Biochemist: The target is the flagellar transcriptional regulator FlhD from Methylocaldum.

Target sequence: METDNTDIYEMNLGYLIKAREMVMSGRPHQAMVKLGLTPDAVRLLPAIPIRRLQTIAQRDMLCFAPRFAPGCWREILMGGSKLSDEDSARRLILLVGGGSNGVPARQ

Starting minibinder: STRDEVERLIAETFEPETAEIFIGAARAIIEDMASEDELADKYDLAEAFVLYITGNAPPEKRDKVRRDLAKLMLRVIEEMLQ

Structural biologist: The structures and binding outcomes here are all computed predictions, not measurements.

Biochemist: The first step changes the binder's Leu39 to Ala, Ala57 to Phe, Arg67 to Leu and Ala70 to Tyr. Leu39 rests on target Asp85, Ala57 has no steady contact, and Ala70 meets target Leu95 and Val96, which Arg67 grazes. What happens to binding?

Structural biologist: It is predicted to become far weaker. The pose shifts: Ala39 loses contact, while Phe57, Leu67 and Tyr70 meet target Ala105, Arg90 and Ala89, respectively. Tyrosine may be too bulky there, but no single substitution can be blamed. The starting design remains the baseline.

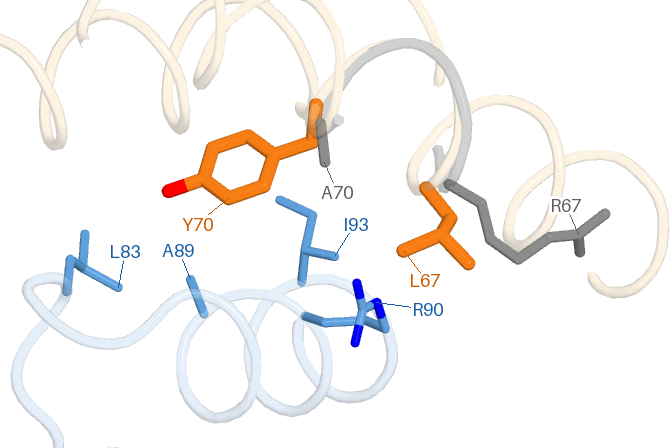
Ala70 to Tyr and Arg67 to Leu near target Ala89 and Arg90, with the old binder laid onto the new pose (old side chains gray, new orange, target blue). These views use one predicted model apiece and draw its polar contacts as dashes; the text follows the consensus of the predictions, so the two can differ.

Biochemist: Binder Asn56, in helix 3, has no steady contact. Does Asn56 to Tyr hold the target more firmly than the baseline?

Structural biologist: Yes, more firmly, by prediction. The ring lightly touches target Thr38 and Pro39, probably covering surface that asparagine cannot reach. This becomes the baseline.

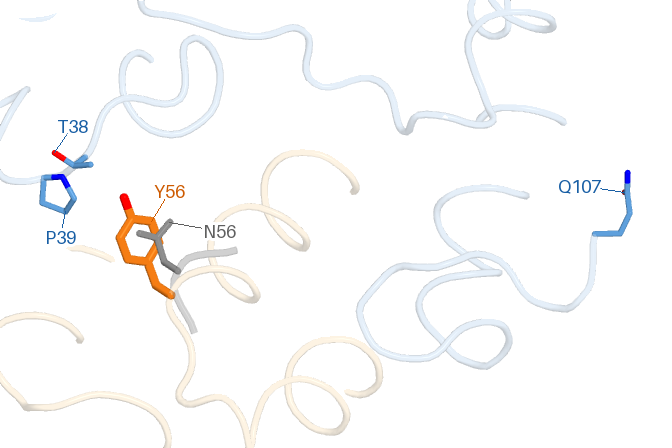
Asn56 to Tyr beside target Thr38 and Pro39.

Biochemist: Binder Ala40 sits against target Asp85 and hydrogen-bonds to it through the backbone. Would Ala40 to His make a stronger or weaker binder?

Structural biologist: Stronger, as modelled. Histidine keeps those contacts, reaches target Leu83 and adds another hydrogen bond to Asp85. A polar ring seems well suited to this acidic neighbor. His40 joins the baseline.

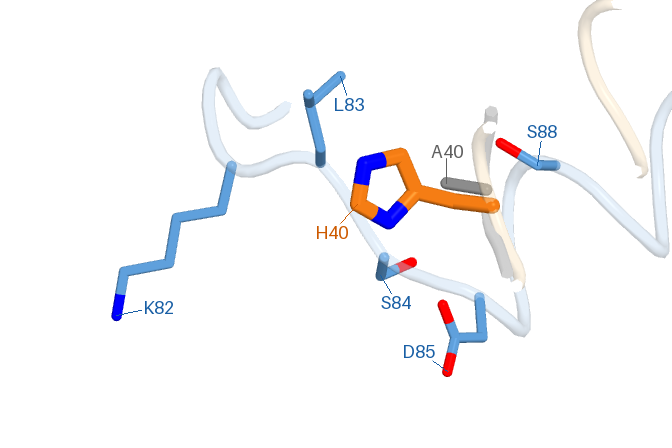
Ala40 to His with target Leu83, Ser84 and Asp85.

Biochemist: Glu15, in a binder loop, makes no lasting target contact. What consequence does Glu15 to Pro have?

Structural biologist: Essentially none; predicted binding is unchanged. Proline also stays clear of the target, and the loop apparently tolerates its rigidity. Glu15 stays.

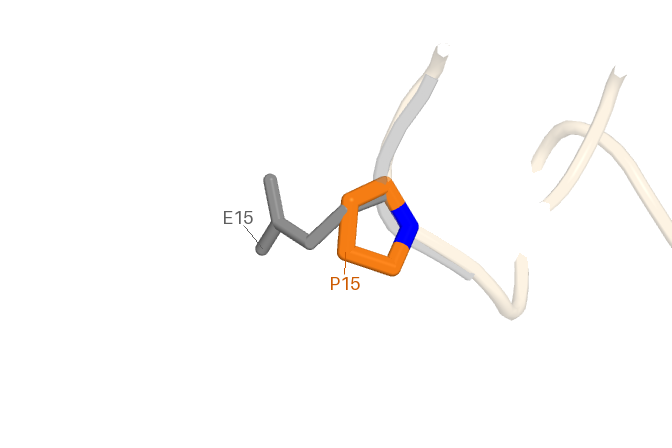
Glu15 to Pro, with no target residue close enough to draw.

Biochemist: Binder Glu47 lies against target Arg91 and forms a salt bridge with it. Is the target held more firmly with Glu47 to Val?

Structural biologist: No, less firmly, the prediction says. Valine contacts target Arg91, Leu92 and Leu95, but the salt bridge goes, and binder Phe22 leaves target Pro39. A short, branched side chain may suit this helical position poorly. We keep Glu47.

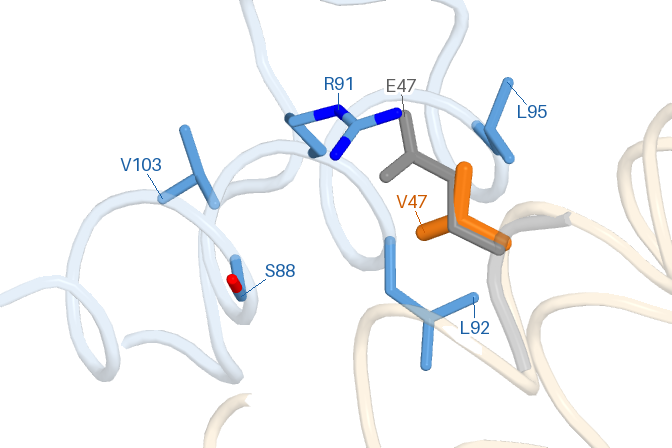
Glu47 to Val near target Arg91, Leu92 and Leu95.

Biochemist: Ala25, in the binder's helix 2, touches target His29. Is Ala25 to Val stronger or weaker?

Structural biologist: Neither; its computed binding is comparable. Valine still touches His29, and binder Gly24 gains a backbone hydrogen bond to that residue. However, binder Phe22 loses target Met32 and binder Asp32 loses target Gln30, so the changes may cancel. The baseline stands.

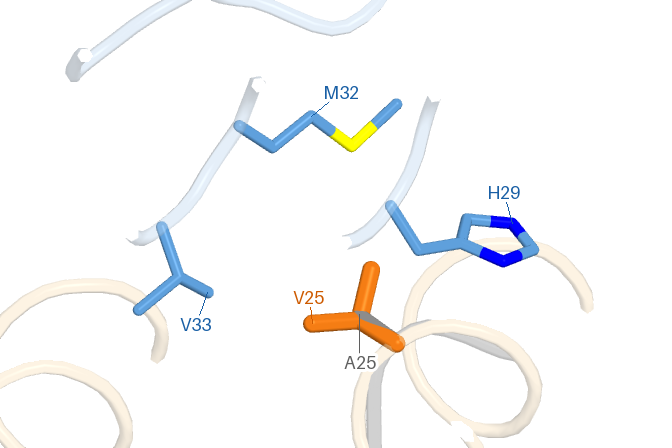
Ala25 to Val by target His29, Met32 and Val33.

Biochemist: Now take Ile21 to Asn, Ala28 to Tyr, Tyr43 to Met and Ala70 to Val. In order, the old binder residues contact target Met32 and Pro39; His29; Ser88 and Ala89; and Leu95 and Val96. How does binding respond?

Structural biologist: It is predicted to become much weaker, with no reliable placement of the binder. Disturbing helices 2, 3 and 4 together may be too much, but the individual effects are unknown. None is kept.

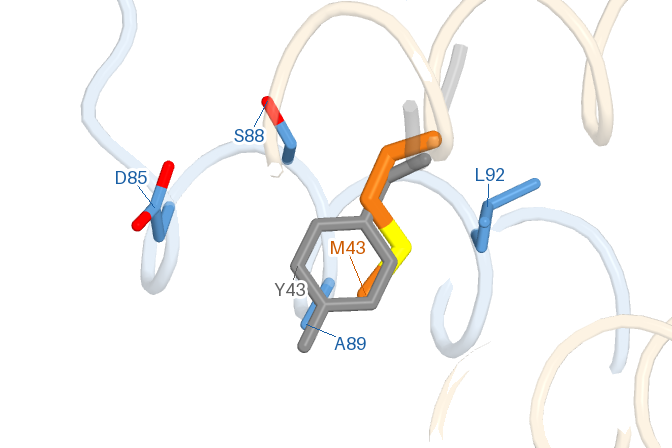
Tyr43 to Met with target Ser88, Ala89 and Leu92.

Biochemist: Asp63, in the binder's helix 4, has no stable partner on the target. Does Asp63 to Glu tighten the hold?

Structural biologist: No, the modelled hold is about as firm. The longer acid finds no partner either, so we retain Asp63.

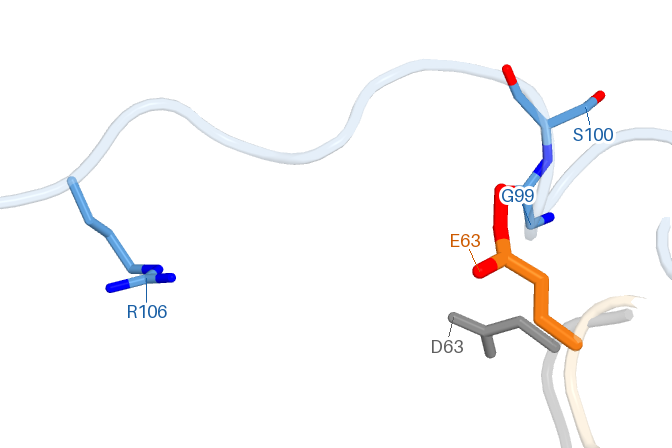
Asp63 to Glu near target Gly99, Ser100 and Arg106.

Biochemist: Binder Tyr43 lies across target Ser88 and Ala89. How would you rate Tyr43 to Ser, stronger or weaker?

Structural biologist: Weaker, in the prediction. Serine keeps only Ala89, and binder Phe22 loses target Pro39. The ring probably covers this stretch of target helix as a small side chain cannot. Tyr43 stays.

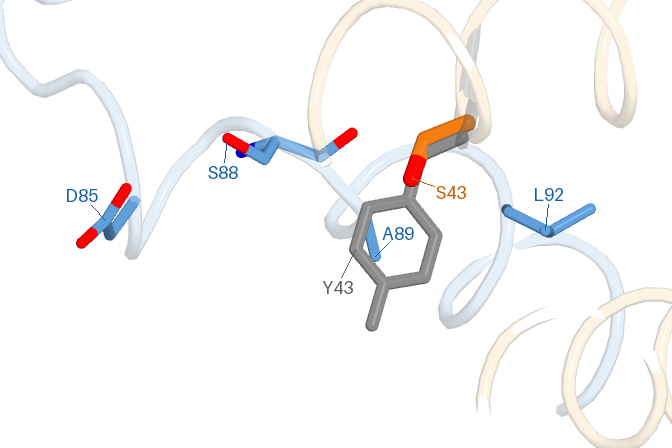
Tyr43 to Ser facing target Ser88 and Ala89.

Biochemist: This step combines Ile21 to Leu, Glu47 to Lys, Phe49 to Asp and Tyr56 to Phe. The originals touch target Met32 and Pro39; Arg91; Val33; and Pro39, respectively. What is the effect on binding?

Structural biologist: It is expected to be far weaker, and no trustworthy pose emerges. Placing aspartate by the target's nonpolar Val33 could be costly, but the substitutions cannot be separated. The baseline is unchanged.

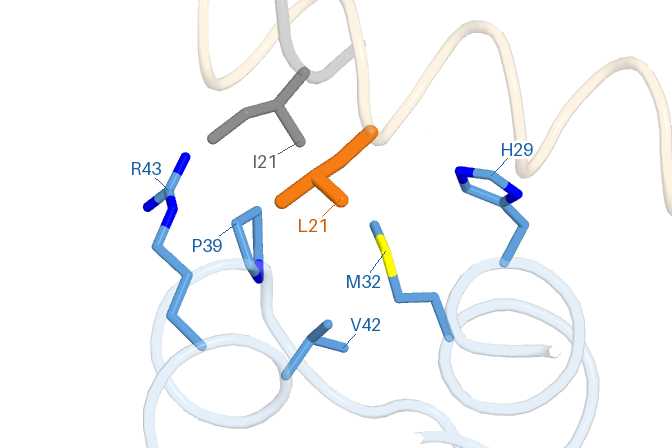
Ile21 to Leu with target Met32 and Pro39.

Biochemist: Binder Tyr52 contacts target Met32, Val33 and Gly36, and hydrogen-bonds to the backbone of target Leu37. Does Tyr52 to Leu bind more firmly?

Structural biologist: No, less firmly, as computed. Leucine only brushes Met32 and Val33 and has no hydroxyl for the hydrogen bond; binder Phe22 also loses Met32. Hydrophobicity alone seems insufficient, and Tyr52 remains.

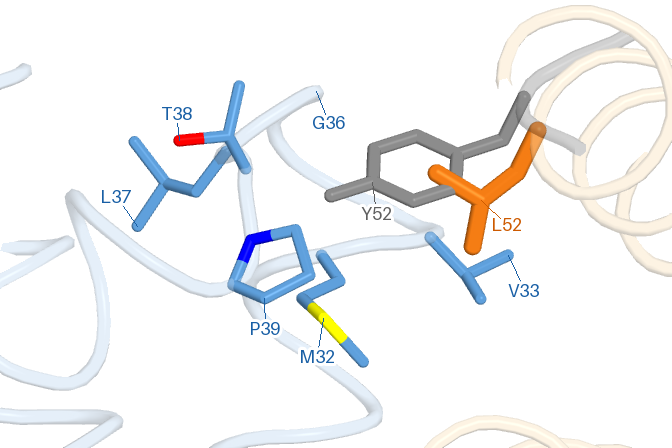
Tyr52 to Leu near target Met32, Val33 and Leu37.

Biochemist: Consider Ala25 to Val, Ala48 to Leu, Leu51 to Phe and Leu74 to Phe. Ala25 touches target His29, Ala48 grazes target Val33 and Arg67, Leu51 meets target Leu95 and Val103, and Leu74 meets target Leu92 and Ile93. Stronger or weaker?

Structural biologist: Predicted weaker. Val25 and Phe74 keep the same partners and Leu48 settles against target Arg67, but Phe51 loses Val103. Binder Phe22 and Phe49 also lose target Met32 and Val33, respectively. Since Val25 alone is neutral, the other enlargements may crowd the interface. We discard the set.

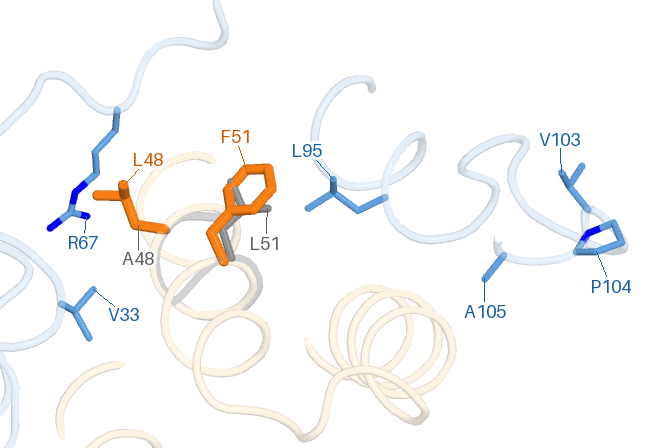
Leu51 to Phe and Ala48 to Leu among target Val33, Arg67, Leu95 and Val103.

Biochemist: Back to binder Glu47 and its salt bridge with target Arg91. What does Glu47 to Arg do to binding?

Structural biologist: Very little; predicted binding is about unchanged. Arginine lies along target Arg91 and Leu92 without the bridge. So the charge pair looks dispensable, and valine's problem may be its length or shape. The baseline keeps Glu47.

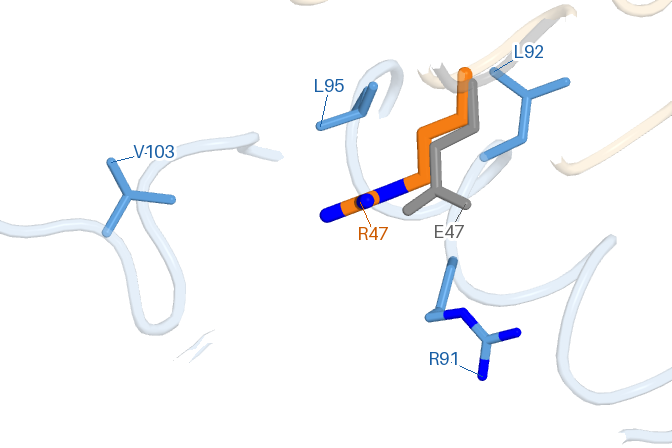
Glu47 to Arg alongside target Arg91 and Leu92.

Biochemist: Binder Phe49 leans on target Val33. Would Phe49 to Gln give a firmer grip than the baseline?

Structural biologist: No, the predicted grip is looser. Glutamine makes only glancing contact with Val33, and the lost nonpolar packing may account for that. It is not adopted.

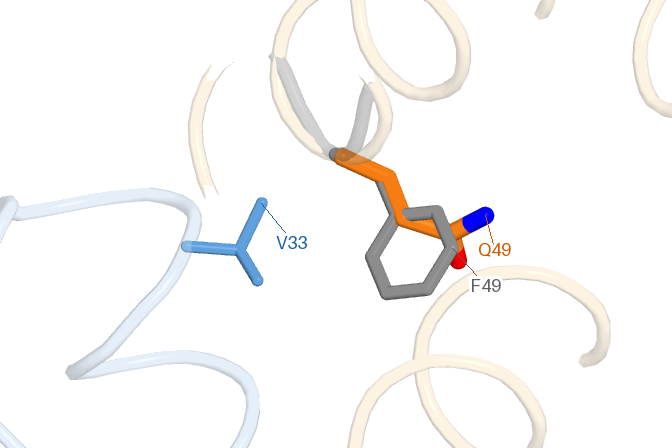
Phe49 to Gln beside target Val33.

Biochemist: Next come Ala46 to Ile, Tyr52 to Leu, Leu74 to Asn and Ile77 to Met. Ala46 and Leu74 contact target Leu92, which Ile77 grazes, and Leu74 also reaches target Ile93. Tyr52 holds target Met32, Val33, Gly36 and Leu37. Is the result stronger or weaker?

Structural biologist: Far weaker, as modelled. Ile46 and Leu52 make only faint contacts, and Asn74 and Met77 have no steady ones. Leu52 is unfavorable alone, and uncovering target Leu92 and Ile93 probably adds to the loss. The baseline holds.

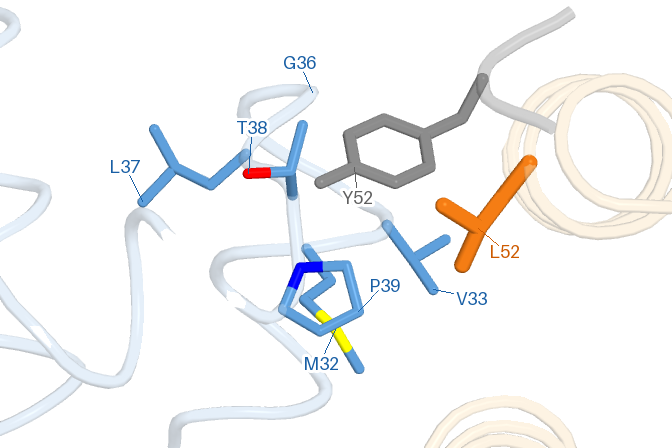
Tyr52 to Leu with target Met32, Val33, Gly36 and Leu37.

Biochemist: Take Arg8 to Glu, Ala25 to Val, Phe49 to Ser and Gly55 to Lys. Binder Arg8 and Gly55 have no steady contacts, Ala25 touches target His29, and Phe49 touches target Val33. What follows for binding?

Structural biologist: It is predicted to become stronger, though the contacts don't explain why. Glu8 and Lys55 find no partners, Val25 keeps His29, and Ser49 just skims Val33. Binder Phe22 even loses target Met32 and Pro39. No one substitution earns the credit, but a ring at 49 is evidently not required in this combination. All four enter the baseline.

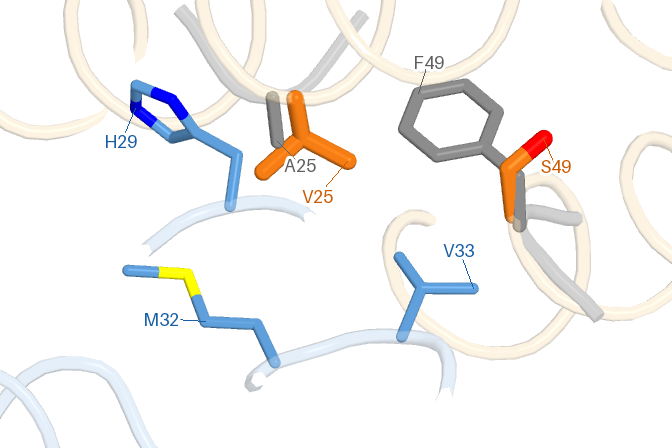
Ala25 to Val and Phe49 to Ser near target His29, Met32 and Val33.

Biochemist: Binder Tyr52 still covers target Met32 and Val33 and bonds to the target's Leu37 backbone. Is the target bound more firmly with Tyr52 to Gln?

Structural biologist: No, less firmly, by prediction. Glutamine hydrogen-bonds to the backbones of Met32 and Leu37 and touches Met32, but loses Val33. Given leucine's result, this site seems to want both a broad ring and a polar tip. Tyr52 stays.

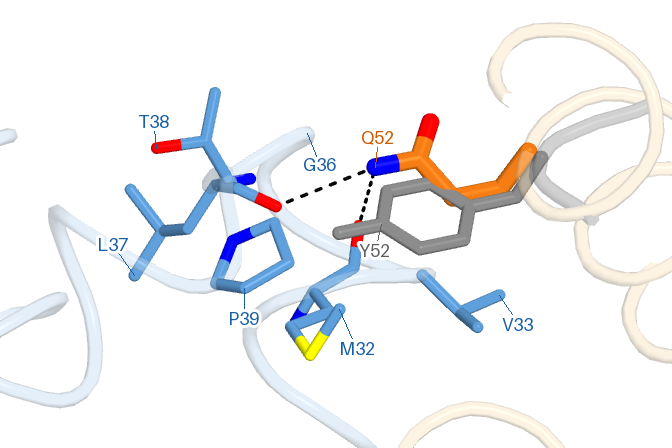
Tyr52 to Gln with target Met32, Val33 and Leu37.

Biochemist: Which design comes out best overall?

Structural biologist: The one carrying Arg8 to Glu, Ala25 to Val, Ala40 to His, Phe49 to Ser, Gly55 to Lys and Asn56 to Tyr. It is predicted to bind far better than the start, with a confidently modelled interface.

Final sequence: STRDEVEELIAETFEPETAEIFIGVARAIIEDMASEDELHDKYDLAEASVLYITKYAPPEKRDKVRRDLAKLMLRVIEEMLQ

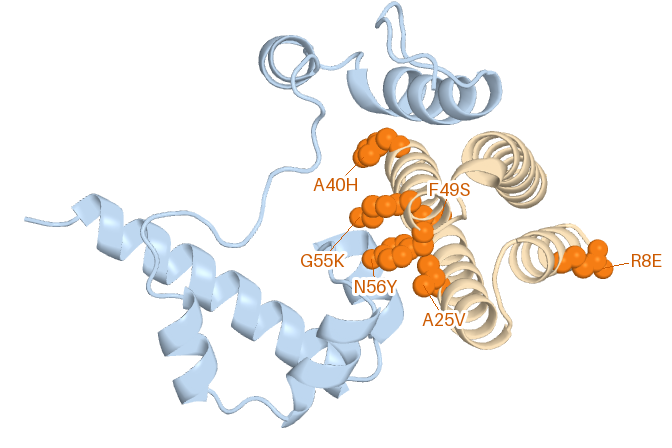
The final complex, with the target pale blue, the binder pale orange and side chains that differ from the start as orange spheres.

Biochemist: What does this target want from a binder?

Structural biologist: The predictions favor covering two patches. Around target His29 to Pro39, they favor tyrosine at binder position 52, for packing and a backbone hydrogen bond, and another at 56 against target Pro39. Binder Ile21, Val25, Ala28 and Ile29 supply nonpolar contacts alongside.

Along target Asp85 to Val96, they favor histidine at binder 40 to bond with Asp85, a large ring at 43, and a long side chain of either charge at 47. Binder Asp44 pairs with target Ser88 and Arg91. Binder Ala46, Val50, Leu51, Ala70 and Leu74 cover the target's hydrophobic Leu92, Ile93, Leu95 and Val96, although none is tested alone.

The predictions argue against replacing Tyr52 with leucine or glutamine, shrinking Tyr43 to serine, or putting valine at 47. Position 49 is unsettled: glutamine alone is unfavorable, yet serine appears in the best design. Combinations that add bulk or polarity against the hydrophobic patch also fare poorly, though the individual culprits remain uncertain.